User: The target is UPF0434 protein MCOL_V222778, from Mycobacteriales: MIDDALLSILVCPDDRGPLVLVGSEWLYNPRLRRAYRIEDGIPVLLIDEARDVGEEEHARIMAEGRPADPR

The starting nanobody, numbered sequentially: DVQLVESGGGLVHPGGSLRLSCAASGRTDSVHQMGWFRQAPGKDREFVAAILLSIGRTYYADSVQGRFTISRDNDKNSVYLQMNSLKPEDTAVYYCAASLLNVLATAEYYFDYWGRGTQVTVSS

The two are predicted to dock like this:
Amino acid sequence: MIDDALLSILVCPDDRGPLVLVGSEWLYNPRLRRAYRIEDGIPVLLIDEARDVGEEEHARIMAEGRPADPR
Amino acid sequence: DVQLVESGGGLVHPGGSLRLSCAASGRTDSVHQMGWFRQAPGKDREFVAAILLSIGRTYYADSVQGRFTISRDNDKNSVYLQMNSLKPEDTAVYYCAASLLNVLATAEYYFDYWGRGTQVTVSS
Repeated sequence: MIDDALLSILVCPDDRGPLVLVGSEWLYNPRLRRAYRIEDGIPVLLIDEARDVGEEEHARIMAEGRPADPR
Repeated sequence: DVQLVESGGGLVHPGGSLRLSCAASGRTDSVHQMGWFRQAPGKDREFVAAILLSIGRTYYADSVQGRFTISRDNDKNSVYLQMNSLKPEDTAVYYCAASLLNVLATAEYYFDYWGRGTQVTVSS
């Protein structure tokens, strides 16, 4: 859906830093713990539509970025 | 490459209306989002409105919400900005911009091609 080339140029609309792709539905800023939705394959990078991410979800997201968990 | 040509600017009294047009040419099949930005004298260029061409989704700056409407024609080679209830603070050069990314976003960073601009002046 979103390839690595596109992901590498997407930036958080708040801090302009890189985003982490979570599943097929979210682009995540681990620095601010904010997630932006991907709607029908289209990233929606609007500050007003960001979702705040709690500590437990943050930890799960960061763990899934490591190969040992998903097998 | 994509070329963008704006038209429809002019002088209008407060409360008036103008319709801006932006004609795109070249490799327009690669364009996924089009929008309008504006720059008043002595200020940074700011986002006004955008439309994602695949699904017709629109987004507006707070300062123009409810007064301006972005639209496209059926062949997706042109977009329009209908500007109603114009105020002196809407005075600016208005730029059409196009993005090759299928992304809904408002920062200039995402827009790859720009027109030369058309002047809109709202004055009594």

Reply: Every structure and binding outcome here is computed rather than measured.

User: The first candidate changes the binder's Leu52 to Gln and Arg57 to Gly. Leu52 touches target Ile42; Arg57 forms salt bridges with target Glu39 and Glu49. True or false: predicted binding changes very little.

Reply: False; it deteriorates. Gln52 still touches Ile42, but glycine loses both salt bridges, a likely cost. The parent sequence stays.

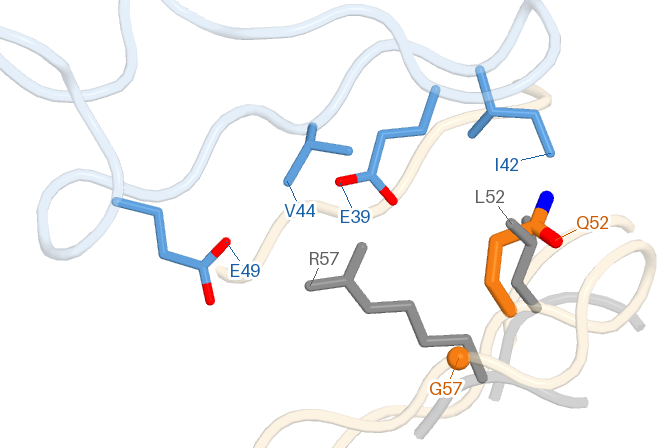
Arg57 to Gly and Leu52 to Gln near target Glu39, Ile42 and Glu49, with old side chains gray, new ones orange and target residues blue. Only one of the repeated predictions is pictured each time, with dashes for its possible hydrogen bonds; the text counts only contacts that most of the models share.

User: Does Tyr59 to His with Ala107 to Asp outperform the parent sequence? Tyr59 contacts target Leu46; Ala107 has no steady partner.

Reply: Yes, in the predictions, and it becomes the parent sequence. His59 keeps Leu46, while Asp107 adds a salt bridge to target Arg16, plausibly the gain.

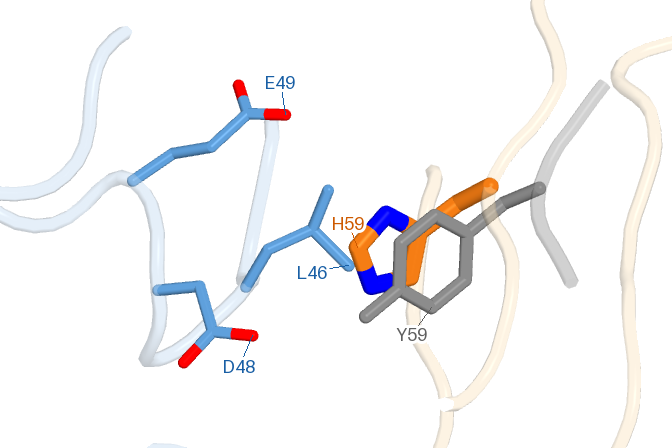
Tyr59 to His near target Leu46, Asp48 and Glu49.

User: What would you expect from His59 to Val, Asn102 to Met and Tyr110 to Phe? His59 touches target Leu46, Asn102 touches Ile42, and Tyr110 contacts Leu10, Val11 and Leu45, hydrogen-bonding to Val11's backbone.

Reply: Expect weaker binding. Val59 and Met102 keep their partners, but Phe110, lacking a hydroxyl, loses the hydrogen bond and Leu10, which may explain it.

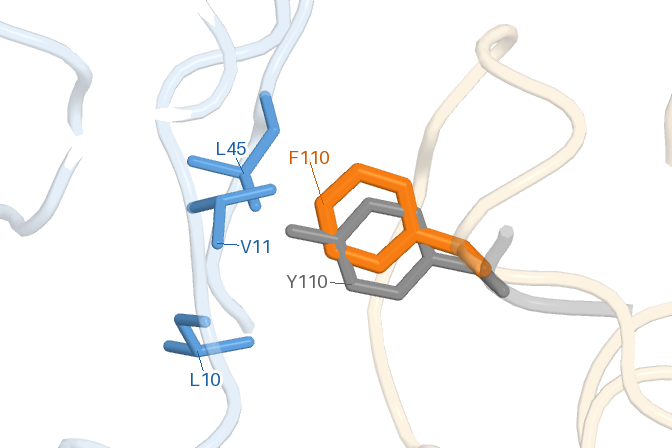
Tyr110 to Phe near target Leu10, Val11 and Leu45.

User: Next are Leu52 to Val and Asn102 to Arg, both against target Ile42, and Thr106 to Glu, grazing Leu46. True or false: predicted binding barely changes.

Reply: False; it improves, giving a new parent sequence. All three keep the same partners, so the contacts don't explain why.

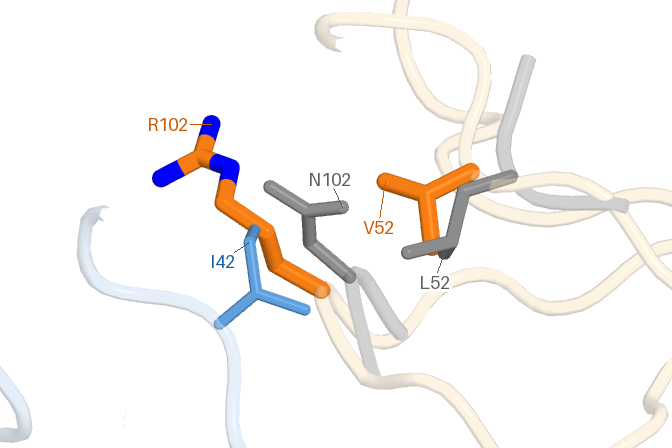
Asn102 to Arg and Leu52 to Val beside target Ile42.

User: Do Arg57 to Tyr, Tyr109 to Phe and Tyr110 to Val outperform that? Arg57 pairs with the target's glutamates. Tyr109 hydrogen-bonds to target Ile9's backbone and touches Val11; Tyr110 bonds to Val11 and touches Leu45.

Reply: No, they are predicted to underperform. Tyr57 contacts target Glu39 and hydrogen-bonds to Asp40, Phe109 moves to Arg16, and Val110 loses steady contact. The new bond probably cannot offset losing the salt bridges and both backbone bonds.

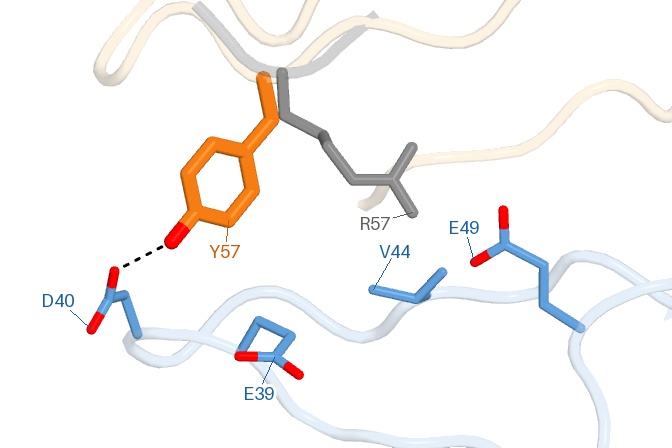
Arg57 to Tyr near target Glu39, Asp40 and Glu49.

User: What about Gln33 to Arg, which has no steady partner, with Arg102 to Asn, against target Ile42?

Reply: Binding is likely weaker. Arg33 finds no partner and Asn102 keeps Ile42. Nearby packing is both gained and lost, leaving the cause unclear.

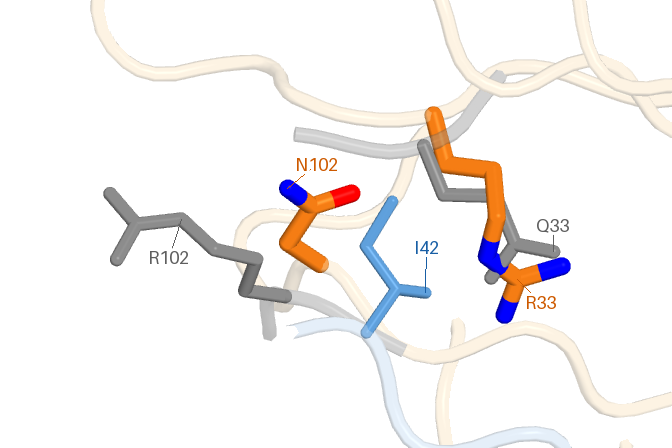
Arg102 to Asn and Gln33 to Arg, with target Ile42.

User: Take Arg57 to His and Leu104 to His. Arg57 holds its salt bridges; Leu104 lies against target Val44 and Leu46, with backbone hydrogen bonds to Pro43 and Leu45. True or false: little changes.

Reply: False; predicted binding deteriorates sharply. The nanobody docks differently, with His57 unpartnered and His104 against target Ser8. Mostly neutral and polar, histidine seems a poor substitute for either a charge or a hydrophobic anchor.

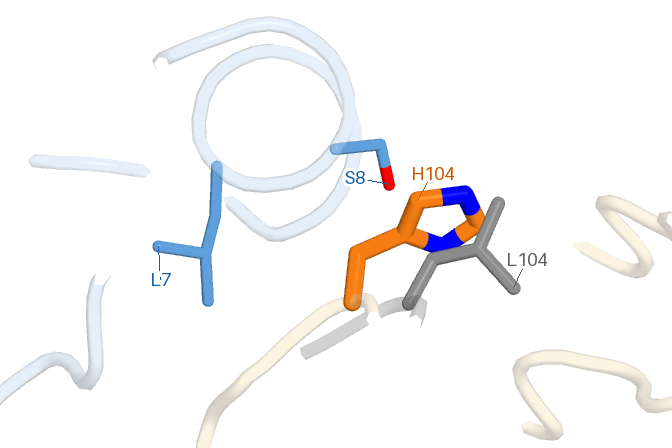
Leu104 to His near target Leu7 and Ser8, with the old binder laid onto the new pose.

User: Does His59 to Tyr with Tyr109 to Phe do better? His59 touches target Leu46; Tyr109 holds Ile9 and Val11.

Reply: No, it is modelled as far weaker. The pose shifts, leaving Tyr59 grazing target Ser8 and Phe109 against Met62. Tyr59 fit the original pose at the start, so suspicion falls on the missing hydroxyl at 109.

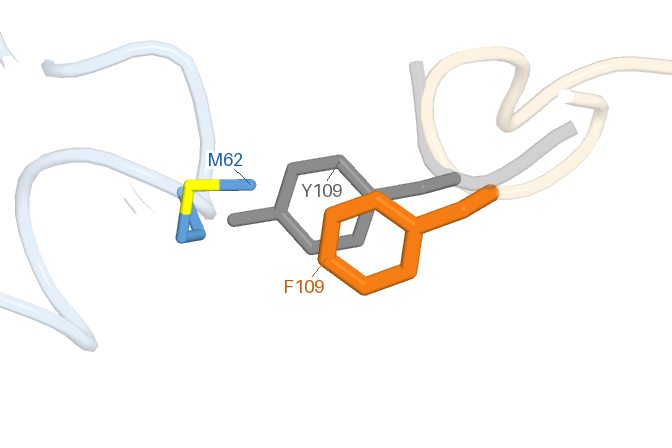
Tyr109 to Phe near target Met62, with the old binder laid onto the new pose.

User: What should I expect from His59 to Leu, Val103 to Tyr and Asp107 to Gln? They currently meet target Leu46, Pro43 and Arg16, respectively.

Reply: Expect much weaker binding, with no reliable placement. Glutamine cannot form the salt bridge, and tyrosine may crowd valine's site.

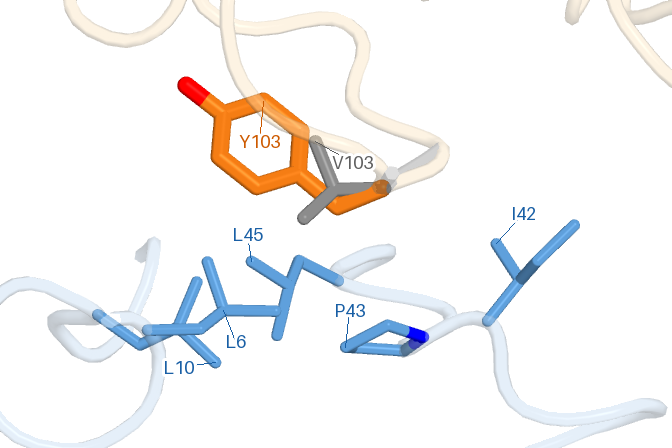
Val103 to Tyr near target Leu10, Pro43 and Leu45.

User: Consider Ile55 to Pro, Val103 to Pro and Tyr110 to Trp, now touching target Ile42, Pro43, and Val11 and Leu45, respectively. True or false: predicted binding hardly moves.

Reply: False; it falls steeply, and the docking is uncertain. Prolines could distort both loops, and tryptophan lacks tyrosine's hydroxyl.

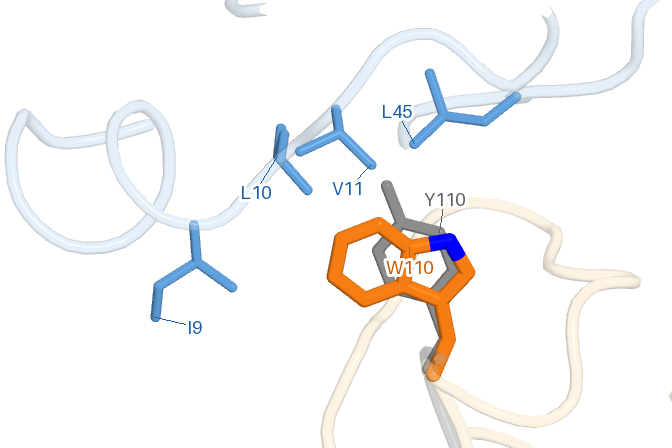
Tyr110 to Trp near target Leu10, Val11 and Leu45, with the variant laid onto the earlier pose.

User: Does Leu104 to Arg with Tyr109 to Glu beat the parent sequence? Leu104 grips target residues Pro43 through Leu46; Tyr109 holds Ile9 and Val11.

Reply: No, predicted binding is weaker. Arg104 keeps the backbone bonds and pairs with target Glu49, while Glu109 pairs with Arg16. But their Leu46, Ile9 and Val11 contacts go, and binder Arg57 loses Glu49. New salt bridges apparently don't repay those losses.

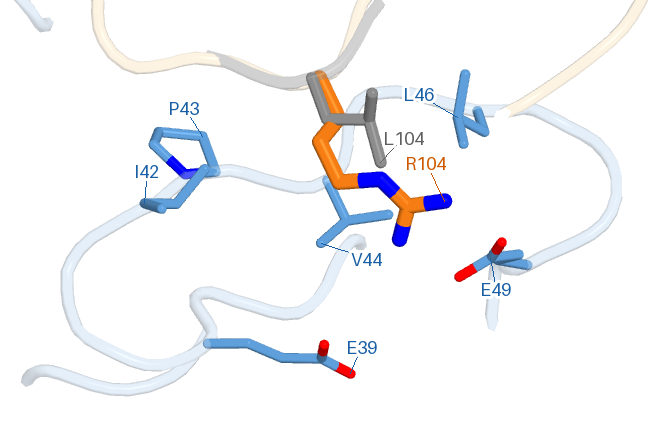
Leu104 to Arg near target Val44, Leu46 and Glu49.

User: What would Ile55 to Arg and Val103 to Met do? Ile55 rests on target Ile42, Val103 on Pro43.

Reply: Expect weaker binding. Arg55 keeps Ile42 and Met103 adds target Leu10 and Leu45, but binder Tyr110 loses Leu45. The longer methionine may compete with its neighbor.

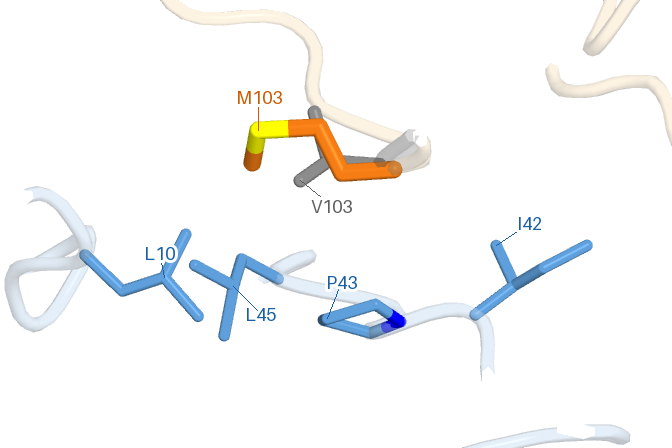
Val103 to Met near target Leu10, Pro43 and Leu45.

User: Now Ile55 to Pro, at target Ile42, and Leu104 to Phe, at Val44 and Leu46. True or false: predicted binding stays similar.

Reply: False; it declines. Phe104 preserves leucine's contacts, but Pro55 only brushes Ile42 and binder Val52 loses it. Thinner packing there may be responsible.

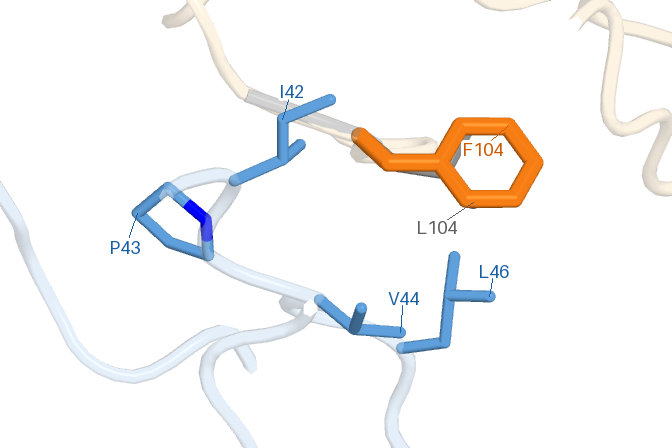
Leu104 to Phe near target Val44 and Leu46.

User: Do Ile55 to Gln, Leu104 to Met and Tyr109 to Val come out ahead? Their target partners include Ile42, Val44 and Ile9, respectively.

Reply: No, they are predicted to fall behind. Gln55 and Met104 keep their contacts, but Val109 seems too short to reach the target, and binder Val52 loses Ile42.

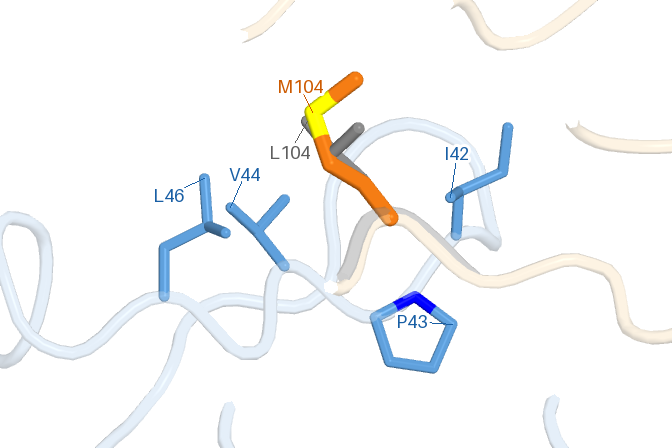
Leu104 to Met near target Val44 and Leu46.

User: What about Val52 to Lys, Ser54 to Arg and Tyr110 to Phe? Val52 touches target Ile42, Ser54 skims it, and Tyr110 holds Val11 and Leu45.

Reply: Expect far weaker binding, without a dependable pose. Two long, charged side chains beside hydrophobic Ile42 may compound the missing hydroxyl.

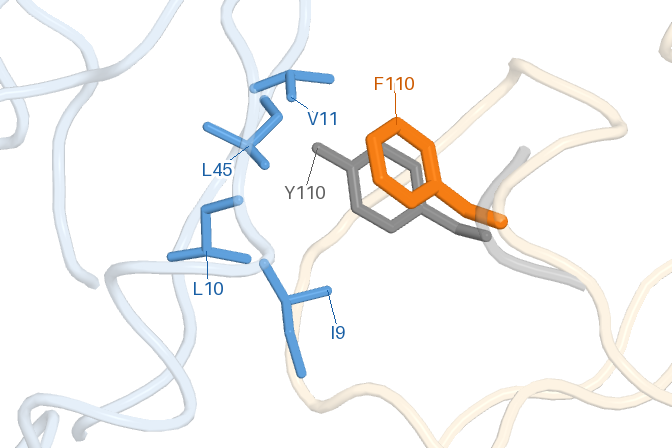
Tyr110 to Phe near target Val11 and Leu45, with the variant laid onto the earlier pose.

User: Take His59 to Met, Asp107 to Glu and Tyr110 to Phe, whose target partners include Leu46, Arg16 and Val11, respectively. True or false: predicted binding changes little.

Reply: False; it drops greatly. Met59 keeps Leu46, but Glu107 trades the salt bridge for contact with target Pro13. Phe110 still packs, yet the backbone bonds from both 109 and 110 vanish. Similar chemistry apparently doesn't preserve the geometry.

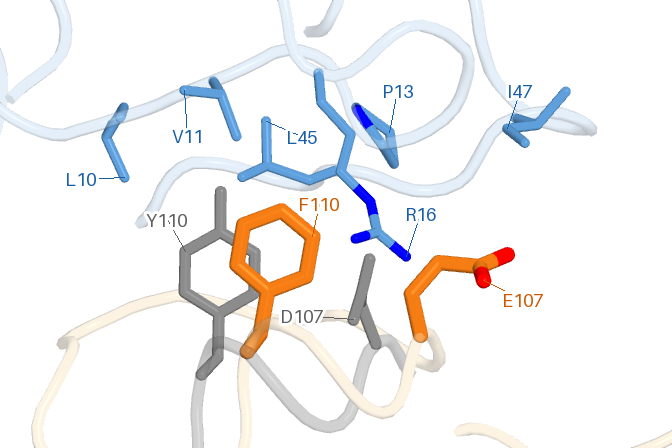
Tyr110 to Phe and Asp107 to Glu near target Val11, Pro13 and Arg16.

User: Does Leu101 to Val with Ala105 to Ser outperform the parent sequence? Leu101 touches target Ile9; Ala105 grazes Leu45 and Leu46.

Reply: Yes, by prediction, and it becomes the parent sequence. Both keep their partners, while binder Val103 gains target Leu45 and Tyr110 gains Leu10. The loop may settle more snugly.

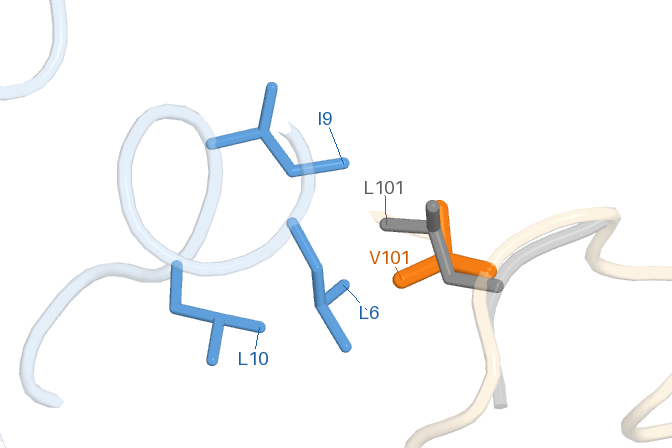
Leu101 to Val near target Leu6, Ile9 and Leu10.

User: What would you expect from Arg57 to Lys and Arg102 to Lys? Arg57 bridges target Glu39 and Glu49; Arg102 touches Ile42.

Reply: Expect roughly unchanged binding, so the parent sequence stays. Lys57 loses Glu49 but keeps the Glu39 bridge and touches target Val44; Lys102 retains Ile42. Keeping the positive charge may suffice.

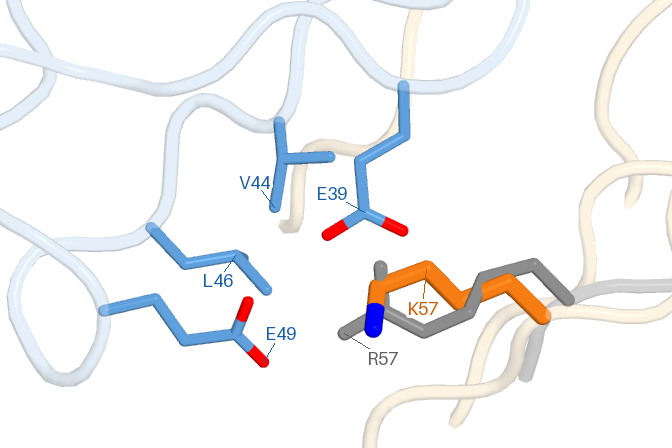
Arg57 to Lys near target Glu39, Val44 and Glu49.

User: Consider Leu104 to Gln and Tyr109 to Phe. Leu104 grips target residues Pro43 through Leu46; Tyr109 holds Ile9 and Val11. True or false: predicted binding barely changes.

Reply: False; it deteriorates severely, and no convincing pose emerges. Putting a polar group in a hydrophobic site while removing a hydroxyl probably undermines two anchors at once.

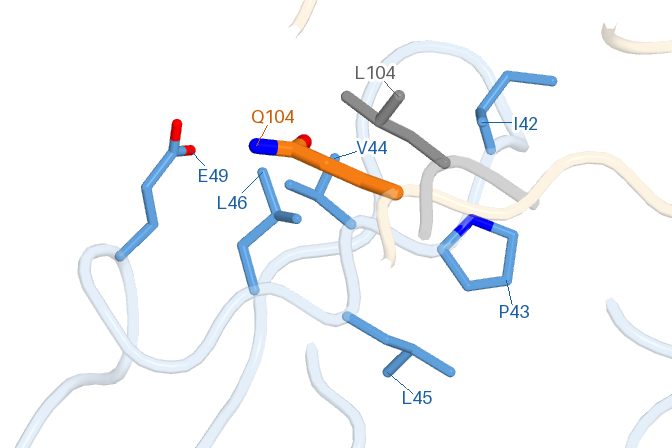
Leu104 to Gln near target Val44 and Leu46, with the variant laid onto the earlier pose.

User: Which design is best overall?

Reply: The candidate that adds Val101 and Ser105, carrying forward Val52, His59, Arg102, Glu106 and Asp107. It is predicted to bind far better than the start, with a confidently modelled interface: DVQLVESGGGLVHPGGSLRLSCAASGRTDSVHQMGWFRQAPGKDREFVAAIVLSIGRTHYADSVQGRFTISRDNDKNSVYLQMNSLKPEDTAVYYCAASLVRVLSEDEYYFDYWGRGTQVTVSS

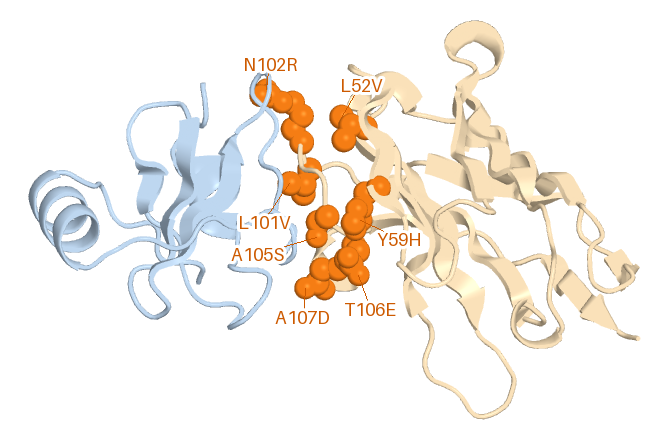
The final complex, with target pale blue, binder pale orange and side chains differing from the start as orange spheres.

User: What does this target want from a binder?

Reply: The predictions favor a CDR3 loop fitted to its hydrophobic surface: leucine at 104, covering target Val44 and Leu46 while its backbone bonds to Pro43 and Leu45; compact valines at 101 and 103; and tyrosines at 109 and 110, bonding to the backbones of target Ile9 and Val11.

Around that core, they favor a positive charge at binder 57 facing target Glu39 and Glu49, aspartate at 107 facing Arg16, histidine at 59 against Leu46, and Val52, Ile55 and Arg102 around Ile42, with lysine apparently acceptable at 102.

They disfavor replacing either tyrosine, polar residues at 104, bulk at 103 and prolines at 55 or 103. Since every candidate combines replacements, these individual preferences remain inferences.